Designing an antibody Fv against quinol monooxygenase YgiN

The target was quinol monooxygenase YgiN from Actinomycetes, and the sequence used may represent one domain of the protein. The site was mostly helical, with a stretch of aliphatic and aromatic side chains beside a charged pair, a glutamate and an arginine.

Target sequence: MYVVVETWTAKREFLAAPVKFREELFAGIKAAMAEMAQAGIVTLGWGSVDRSADHSADYDWFAVWQAPNAELAGAFLQGVERSGWYTWFDQVNVLGELRTVDAVAAEHVALEEDAR

Starting Fv: VH: EVQLVESGGGLVQPGGSLRLSCAASGFDLRKFFMNWVRQAPGKGLEWVGEIADSSNDGTTHYAESVKGRFTISRDDSKNSLYLQMNSLKTEDTAVYYCAREPNYMEILLNGKEDEDPWGQGTTVTVSS VL: DIVMTQTPLSLSVTPGQPASISCKSSQSLLKLFFSFPFNWVLQKPGQSPQRLIYEVSKRASGVPDRFSGSGSGTDFTLKISRVEAEDVGVYYCMQDFLYTTFGQGTKLEIK

This is the structural model for those sequences.
């Protein structure tokens, strides 16, 4: 199971774009979601970033997605790039395999200093 | 209106180098993913590689058959795309095309079906 | 890594008759966010390749409505309802779901 977390903020270009363009963009995304879900690419939810806590991401929105494997998660992110999304939004992503707390904790316990 | 013109092909010996150019007109090259595609004599089309638009930092990807030997770049001031080919092999003999990928959000904004031109091609011959 | 397999590889058609070309991908293709990553490309004799169909079924500018595309998942089809002499050439399917790969090509000839 792979997870993709998107965080983004609208650029000035998007703020100046017609409302119809914005509506059609997100309607198109919603139309695509059912087909992506058949391949196991599903969103867990979208939201506004709450900056009230320290160390918060400096972005306005986020979305959480899951994919069955690394290849499909990568294909999802490549699709976002090819769509023109990055012309209109500043976005950074987290991509990774979802594992248990114990597995990740064990990795931290086993960390070694860089080779000298 | 929208045009791509390849140039720089020629005869070169194995192990040699050659740089192909693709001049774009009628559109801003920075807004589009661009591809190089080749066709060996009597064979089908083979993807060579891509370069992302400027908003995706111009990141490049290559087919395994050319990785490490070919480099795609672009010069925004000249609205031109380049393919640097090093360590050429006889199997690199082909007609080389540049091609533009559609940009979905540009289509959505402009209300037009996109035009996705291919250039006329430039011939590279690698022989001893 | 996605292999695109076309059938037939050669097709000889009497003018006015229909033609059909099949393309199978080695893995499912799906709409990625904004667009469906499947296309048909035509290369007429002595010419550069030209996009014929994009997003499975959308005709490129200037393409006659006798051309139609369909399919989903792994199975895609190009149909020509009535073949004309100007339709001769090599037809390639193309995916851009994971990088880019082409089918082997189908050569269409007139009987």

Residues are numbered sequentially along each chain, without an antibody numbering scheme. Every structure and every effect on binding described here came from computation, and none was measured.

In the starting model, heavy-chain F33, E50 and E101 gathered around target R82, while the second heavy-chain loop touched target E81, Y86 and T87. The third heavy-chain loop lay against target F21, L25 and W88, and the first light-chain loop covered target I29, V80 and their neighbours. Each variant was made from the best design so far, the incumbent, and compared with it.

Variant 1. The substitution of F to G at light-chain position 36 was predicted to strengthen binding. The phenylalanine, in the first light-chain loop, had rested against target E35, whereas glycine made no lasting contact. Nearby, light-chain L32 gained packing on target I41, and light-chain F34 on target G28. An aromatic ring is an indifferent partner for a carboxylate, and replacing it with flexible glycine may have let the loop settle its other hydrophobic residues more closely. This variant became the incumbent.

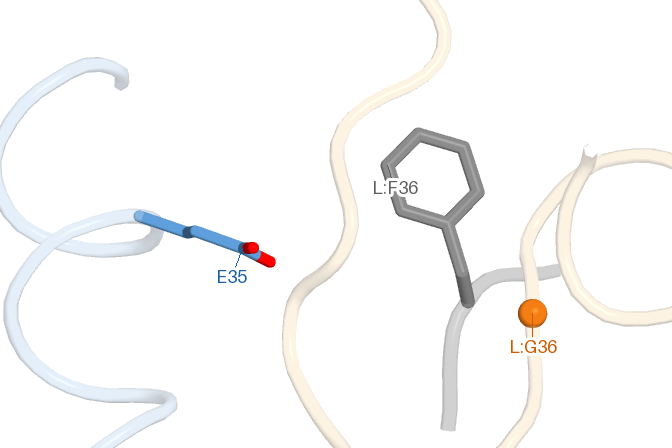
F to G at light-chain position 36, with the old side chain in gray, the new residue in orange and target E35 in blue. In every panel, a dashed line is a polar contact in that particular model; some don't hold up in repeat predictions, and the text doesn't count them.

Variant 2. Changing S to A at heavy-chain position 55 was predicted to be harmless. The serine, in the second heavy-chain loop, had touched target Y86 and hydrogen-bonded to the backbone of T87. Alanine kept only the Y86 contact, while light-chain L32 picked up target M36. The hydrogen bond was apparently worth little, as often happens where water can supply an equivalent one. The incumbent stayed.

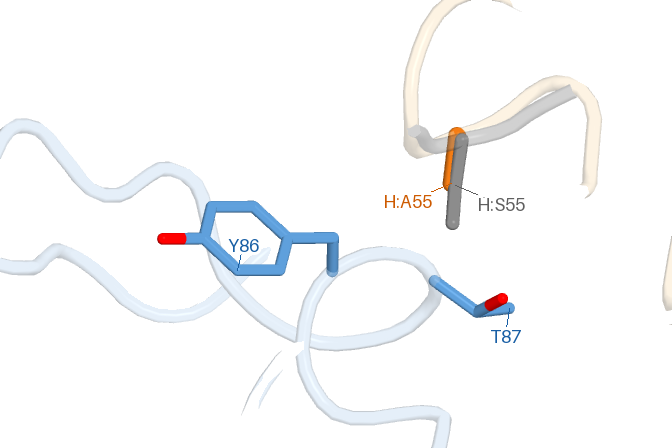
S to A at heavy-chain position 55, beside target Y86 and T87.

Variant 3. With F to K at heavy-chain position 33 and E to Y at heavy-chain position 50, the modelled interaction became far weaker. The phenylalanine had lain against target E81 and R82, and the glutamate had formed a salt bridge with R82. The variant could not be placed reliably on the target, so its contacts were unknown. Removing a negative charge and adding a positive one beside an arginine plausibly caused repulsion, but neither substitution could be blamed alone. Both were dropped.

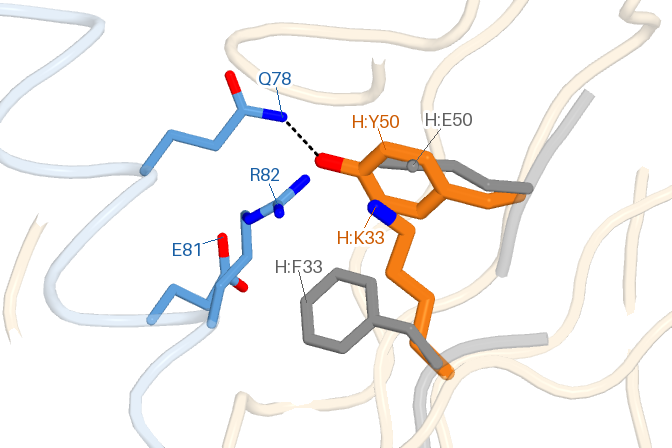
F to K at heavy-chain position 33 and E to Y at heavy-chain position 50, with target Q78, E81 and R82.

Variant 4. S to G at heavy-chain position 55 left predicted binding about the same. Glycine only grazed target Y86 and T87, giving up the serine's packing and hydrogen bond, while heavy-chain D53 formed a new hydrogen bond to target T87. Together with the alanine result, this suggested that the serine side chain was dispensable, perhaps partly because a neighbour could compensate. The incumbent was retained.

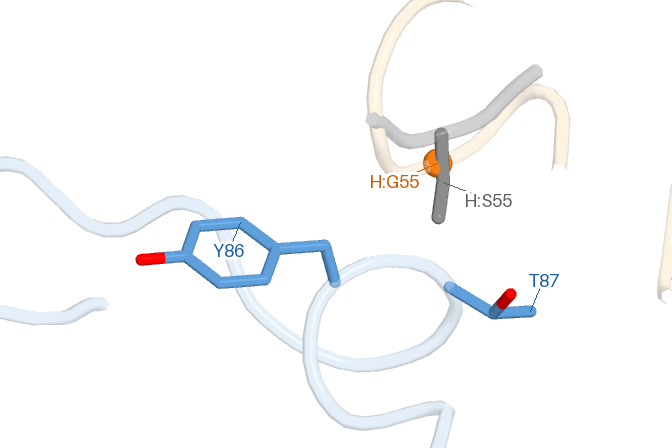
S to G at heavy-chain position 55, beside target Y86 and T87.

Variant 5. A design combining E to K at heavy-chain position 101 with M to V at heavy-chain position 105 was predicted to bind far worse. Both positions lay in the third heavy-chain loop. The glutamate had paired with target R82. The methionine had packed against target L25, W85, W88 and nearby residues, with its backbone hydrogen-bonded to that of target S83. No trustworthy arrangement of the complex emerged. Charge reversal beside the arginine was a likely cause, although the short, branched valine might also have fitted poorly. Neither substitution was kept.

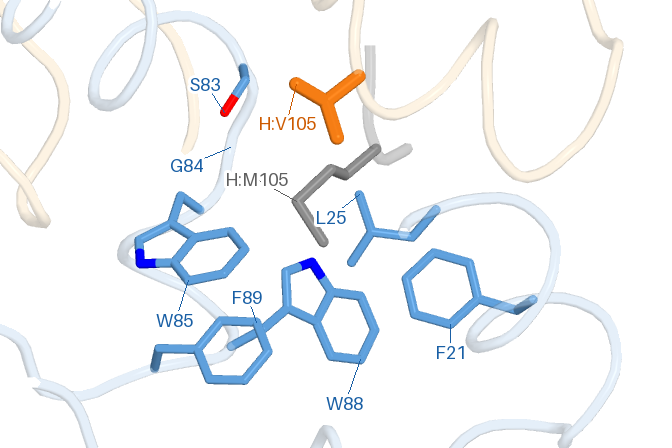
M to V at heavy-chain position 105, laid onto the earlier design's pose, with target F21, L25, S83, W85 and W88.

Variant 6. The pair E to Q at heavy-chain position 101 and E to L at heavy-chain position 106 scored below the incumbent and was set aside. Glutamine replaced the salt bridge to target R82 with a hydrogen bond, while position 106 only brushed target W88 before and after. Several light-chain contacts also shifted, including the loss of light-chain K31 against target E35. The simplest inference was that R82 preferred a charged partner to a neutral one of similar shape, though the two substitutions were not separated.

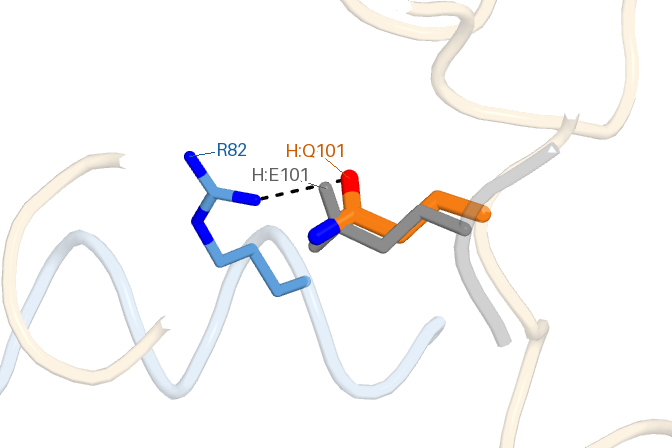
E to Q at heavy-chain position 101, beside target R82.

Variant 7. M to W at heavy-chain position 105 was predicted to weaken binding greatly. Tryptophan still touched target F21, L25 and G84, but lost the methionine's contacts with W85 and W88. It hydrogen-bonded to the backbone of target S83, though no longer through its own backbone. Heavy-chain L108 also came away from target E24 and L25. The rigid double ring was probably too bulky to sit where the flexible methionine had, and new light-chain contacts did not make up for it. Methionine remained.

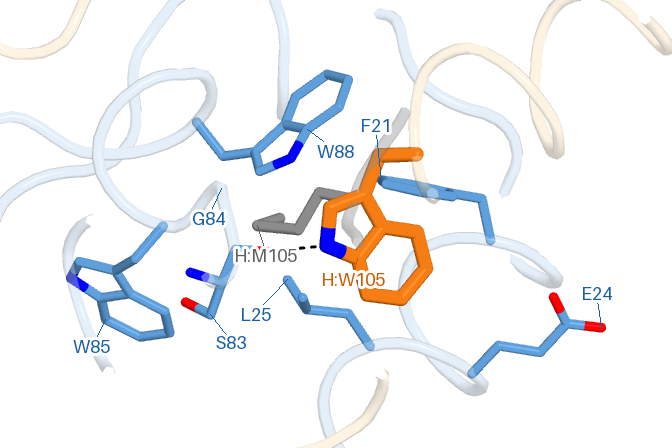
M to W at heavy-chain position 105, among target F21, E24, L25, S83, W85 and W88.

Variant 8. With F to Q at light-chain position 97, the design scored about level with the incumbent, which stayed in place. This residue in the third light-chain loop rested on target A75 in either form, and light-chain L32 exchanged target I41 for M36. Contact with the small alanine did not seem to require an aromatic ring.

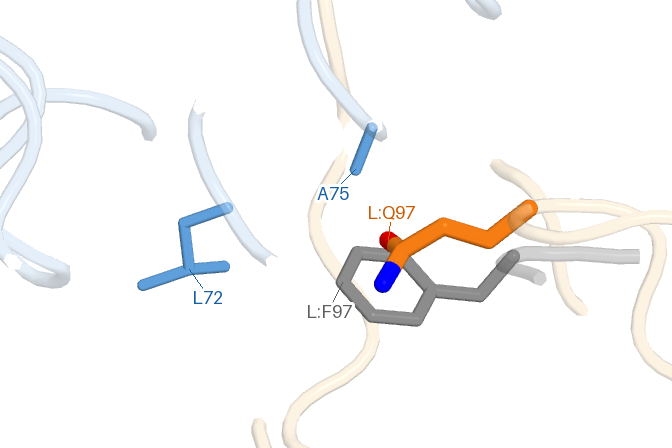
F to Q at light-chain position 97, near target L72 and A75.

Variant 9. F to N at light-chain position 97 was predicted to be neutral. The shorter amide gave up the packing on target A75 and merely skimmed A75, Q78 and R82. Light-chain L30 took over target I41 as light-chain L32 moved to target M36. Since both polar replacements were tolerated, position 97 probably contributed little. The incumbent kept its phenylalanine.

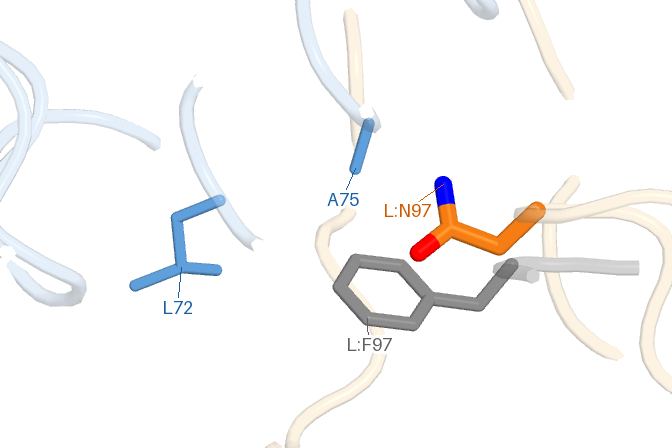
F to N at light-chain position 97, near target L72 and A75.

Variant 10. The substitution of N to Y at heavy-chain position 56 was predicted to be harmful. Asparagine had hydrogen-bonded to the backbone of target E81 and touched both E81 and Y86. Tyrosine bonded to the E81 side chain instead and lost Y86. The bond from heavy-chain S55 to target T87 also disappeared, but earlier variants had shed it without cost. The likelier explanation was that a compact amide could reach the target backbone where a long phenol could not. The change was discarded.

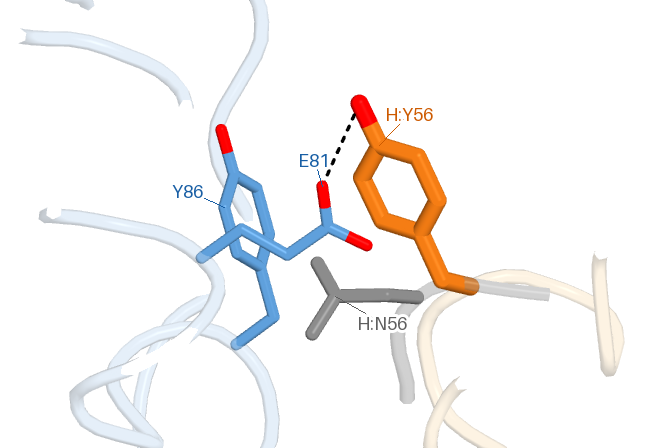
N to Y at heavy-chain position 56, with target E81 and Y86.

Variant 11. With L to Y at heavy-chain position 109 and F to L at light-chain position 34, the modelled interaction grew stronger. Tyrosine kept the leucine's contacts with target P18, F21 and W88 and extended to A17. The new light-chain leucine held target I29 and traded L25 and G28 for S83. Its light-chain neighbours L32 and F33 gained target F76 and W85, respectively, although heavy-chain M105 lost target F21. The larger ring may have covered the target loop better, and the smaller leucine may have made room for its neighbours, but the credit could not be divided. Both substitutions entered the new incumbent.

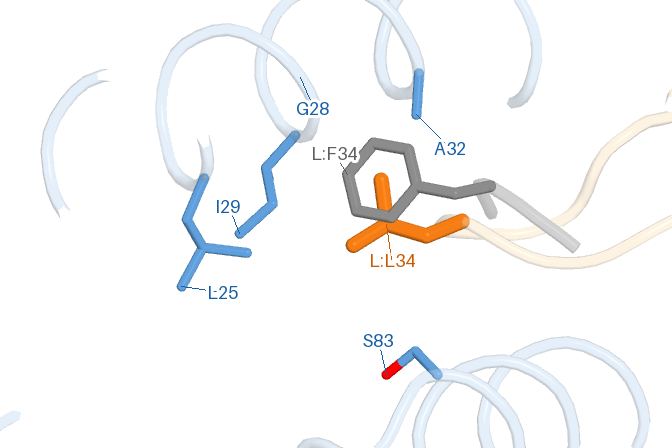
F to L at light-chain position 34, with target L25, G28, I29, A32 and S83.

Variant 12. S to V at light-chain position 35 made no appreciable difference to predicted binding. Serine had hydrogen-bonded to the backbone of target G79, whereas valine lay against G79, R82 and S83. The added packing seemed to offset the lost polar bond without exceeding it, and the incumbent stood.

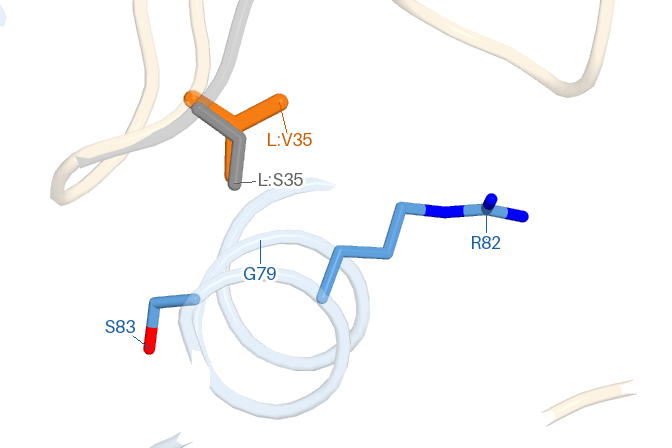
S to V at light-chain position 35, beside target G79, R82 and S83.

Variant 13. M to L at heavy-chain position 105, together with Y to K at light-chain position 99, was predicted to be harmless. Leucine preserved the backbone hydrogen bond with target S83 and all of the methionine's packing except that on target W85. The tyrosine had only just reached target R82, and lysine found no stable partner. A conservative exchange and a peripheral one apparently disturbed little. Neither was carried forward.

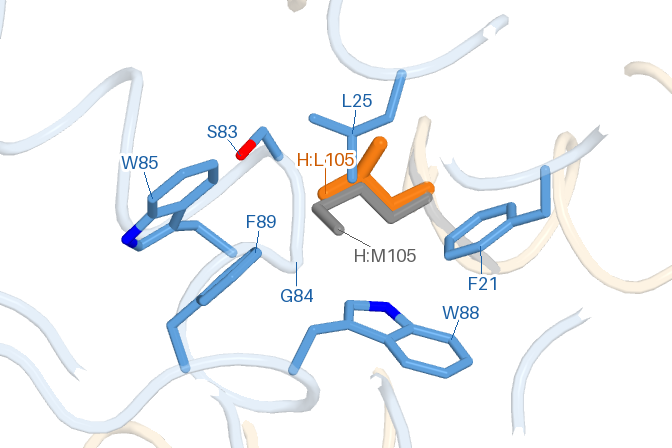
M to L at heavy-chain position 105, among target L25, S83, G84, W85 and W88.

Variant 14. On its own, M to L at heavy-chain position 105 scored about the same as the incumbent. Leucine again lost target W85 but kept L25, S83, G84, W88 and the backbone bond. Unlike tryptophan, an aliphatic residue close to methionine in size appeared to fit. The result also implied that the light-chain lysine in the previous variant had mattered little. The incumbent was unchanged.

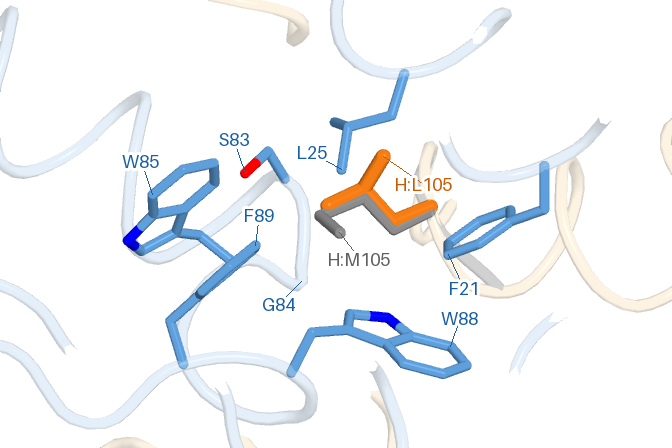
M to L at heavy-chain position 105, with target F21, L25, S83, W85 and W88.

Variant 15. F to D at heavy-chain position 33 was predicted to weaken binding. The ring had covered target E81 and R82. Aspartate formed a salt bridge with R82, but it also sat close to the negative E81, as heavy-chain D53 now did. Heavy-chain N56 lost its hydrogen bond to the E81 backbone, and heavy-chain M105 lost target G84. Repulsion and lost contacts probably outweighed the new salt bridge, a reminder that an added charge feels every charge nearby. The substitution was rejected.

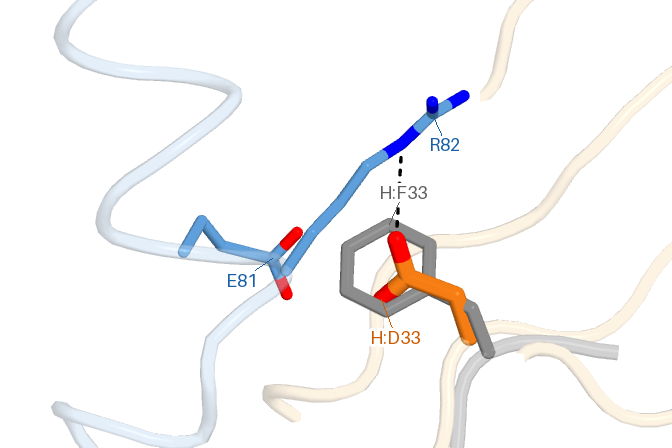
F to D at heavy-chain position 33, beside target E81 and R82.

The best design overall was variant 11, which carried F to G at light-chain position 36, F to L at light-chain position 34 and L to Y at heavy-chain position 109. It was predicted to bind far better than the starting Fv, and its interface was modelled with confidence.

Final Fv: VH: EVQLVESGGGLVQPGGSLRLSCAASGFDLRKFFMNWVRQAPGKGLEWVGEIADSSNDGTTHYAESVKGRFTISRDDSKNSLYLQMNSLKTEDTAVYYCAREPNYMEILYNGKEDEDPWGQGTTVTVSS VL: DIVMTQTPLSLSVTPGQPASISCKSSQSLLKLFLSGPFNWVLQKPGQSPQRLIYEVSKRASGVPDRFSGSGSGTDFTLKISRVEAEDVGVYYCMQDFLYTTFGQGTKLEIK

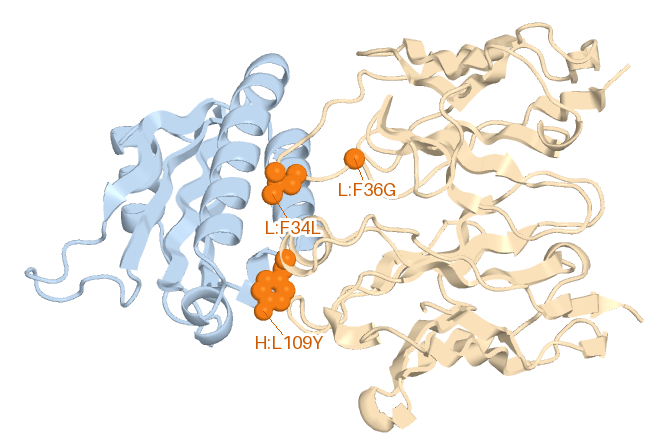
The whole final complex, with the target in pale blue, the binder in pale orange and the side chains that differ from the start as orange spheres.

At the charged part of the site, the predictions favored glutamates at heavy-chain positions 50 and 101 facing target R82, although each was only changed alongside another residue. They also favored phenylalanine at heavy-chain position 33 across target E81 and R82, and a compact asparagine at heavy-chain position 56 bonded to the target backbone.

On the hydrophobic part, they favored methionine or leucine at heavy-chain position 105, supported by heavy-chain L108 and light-chain L32 and F33. Tyrosine at heavy-chain position 109 paired with leucine at light-chain position 34 was predicted to help, as was glycine at light-chain position 36. Heavy-chain position 55 and light-chain positions 35, 97 and 99 tolerated the replacements tried. The predictions argued against removing the acids around target R82, placing a charge at heavy-chain position 33, or putting a bulky ring at heavy-chain position 56 or 105.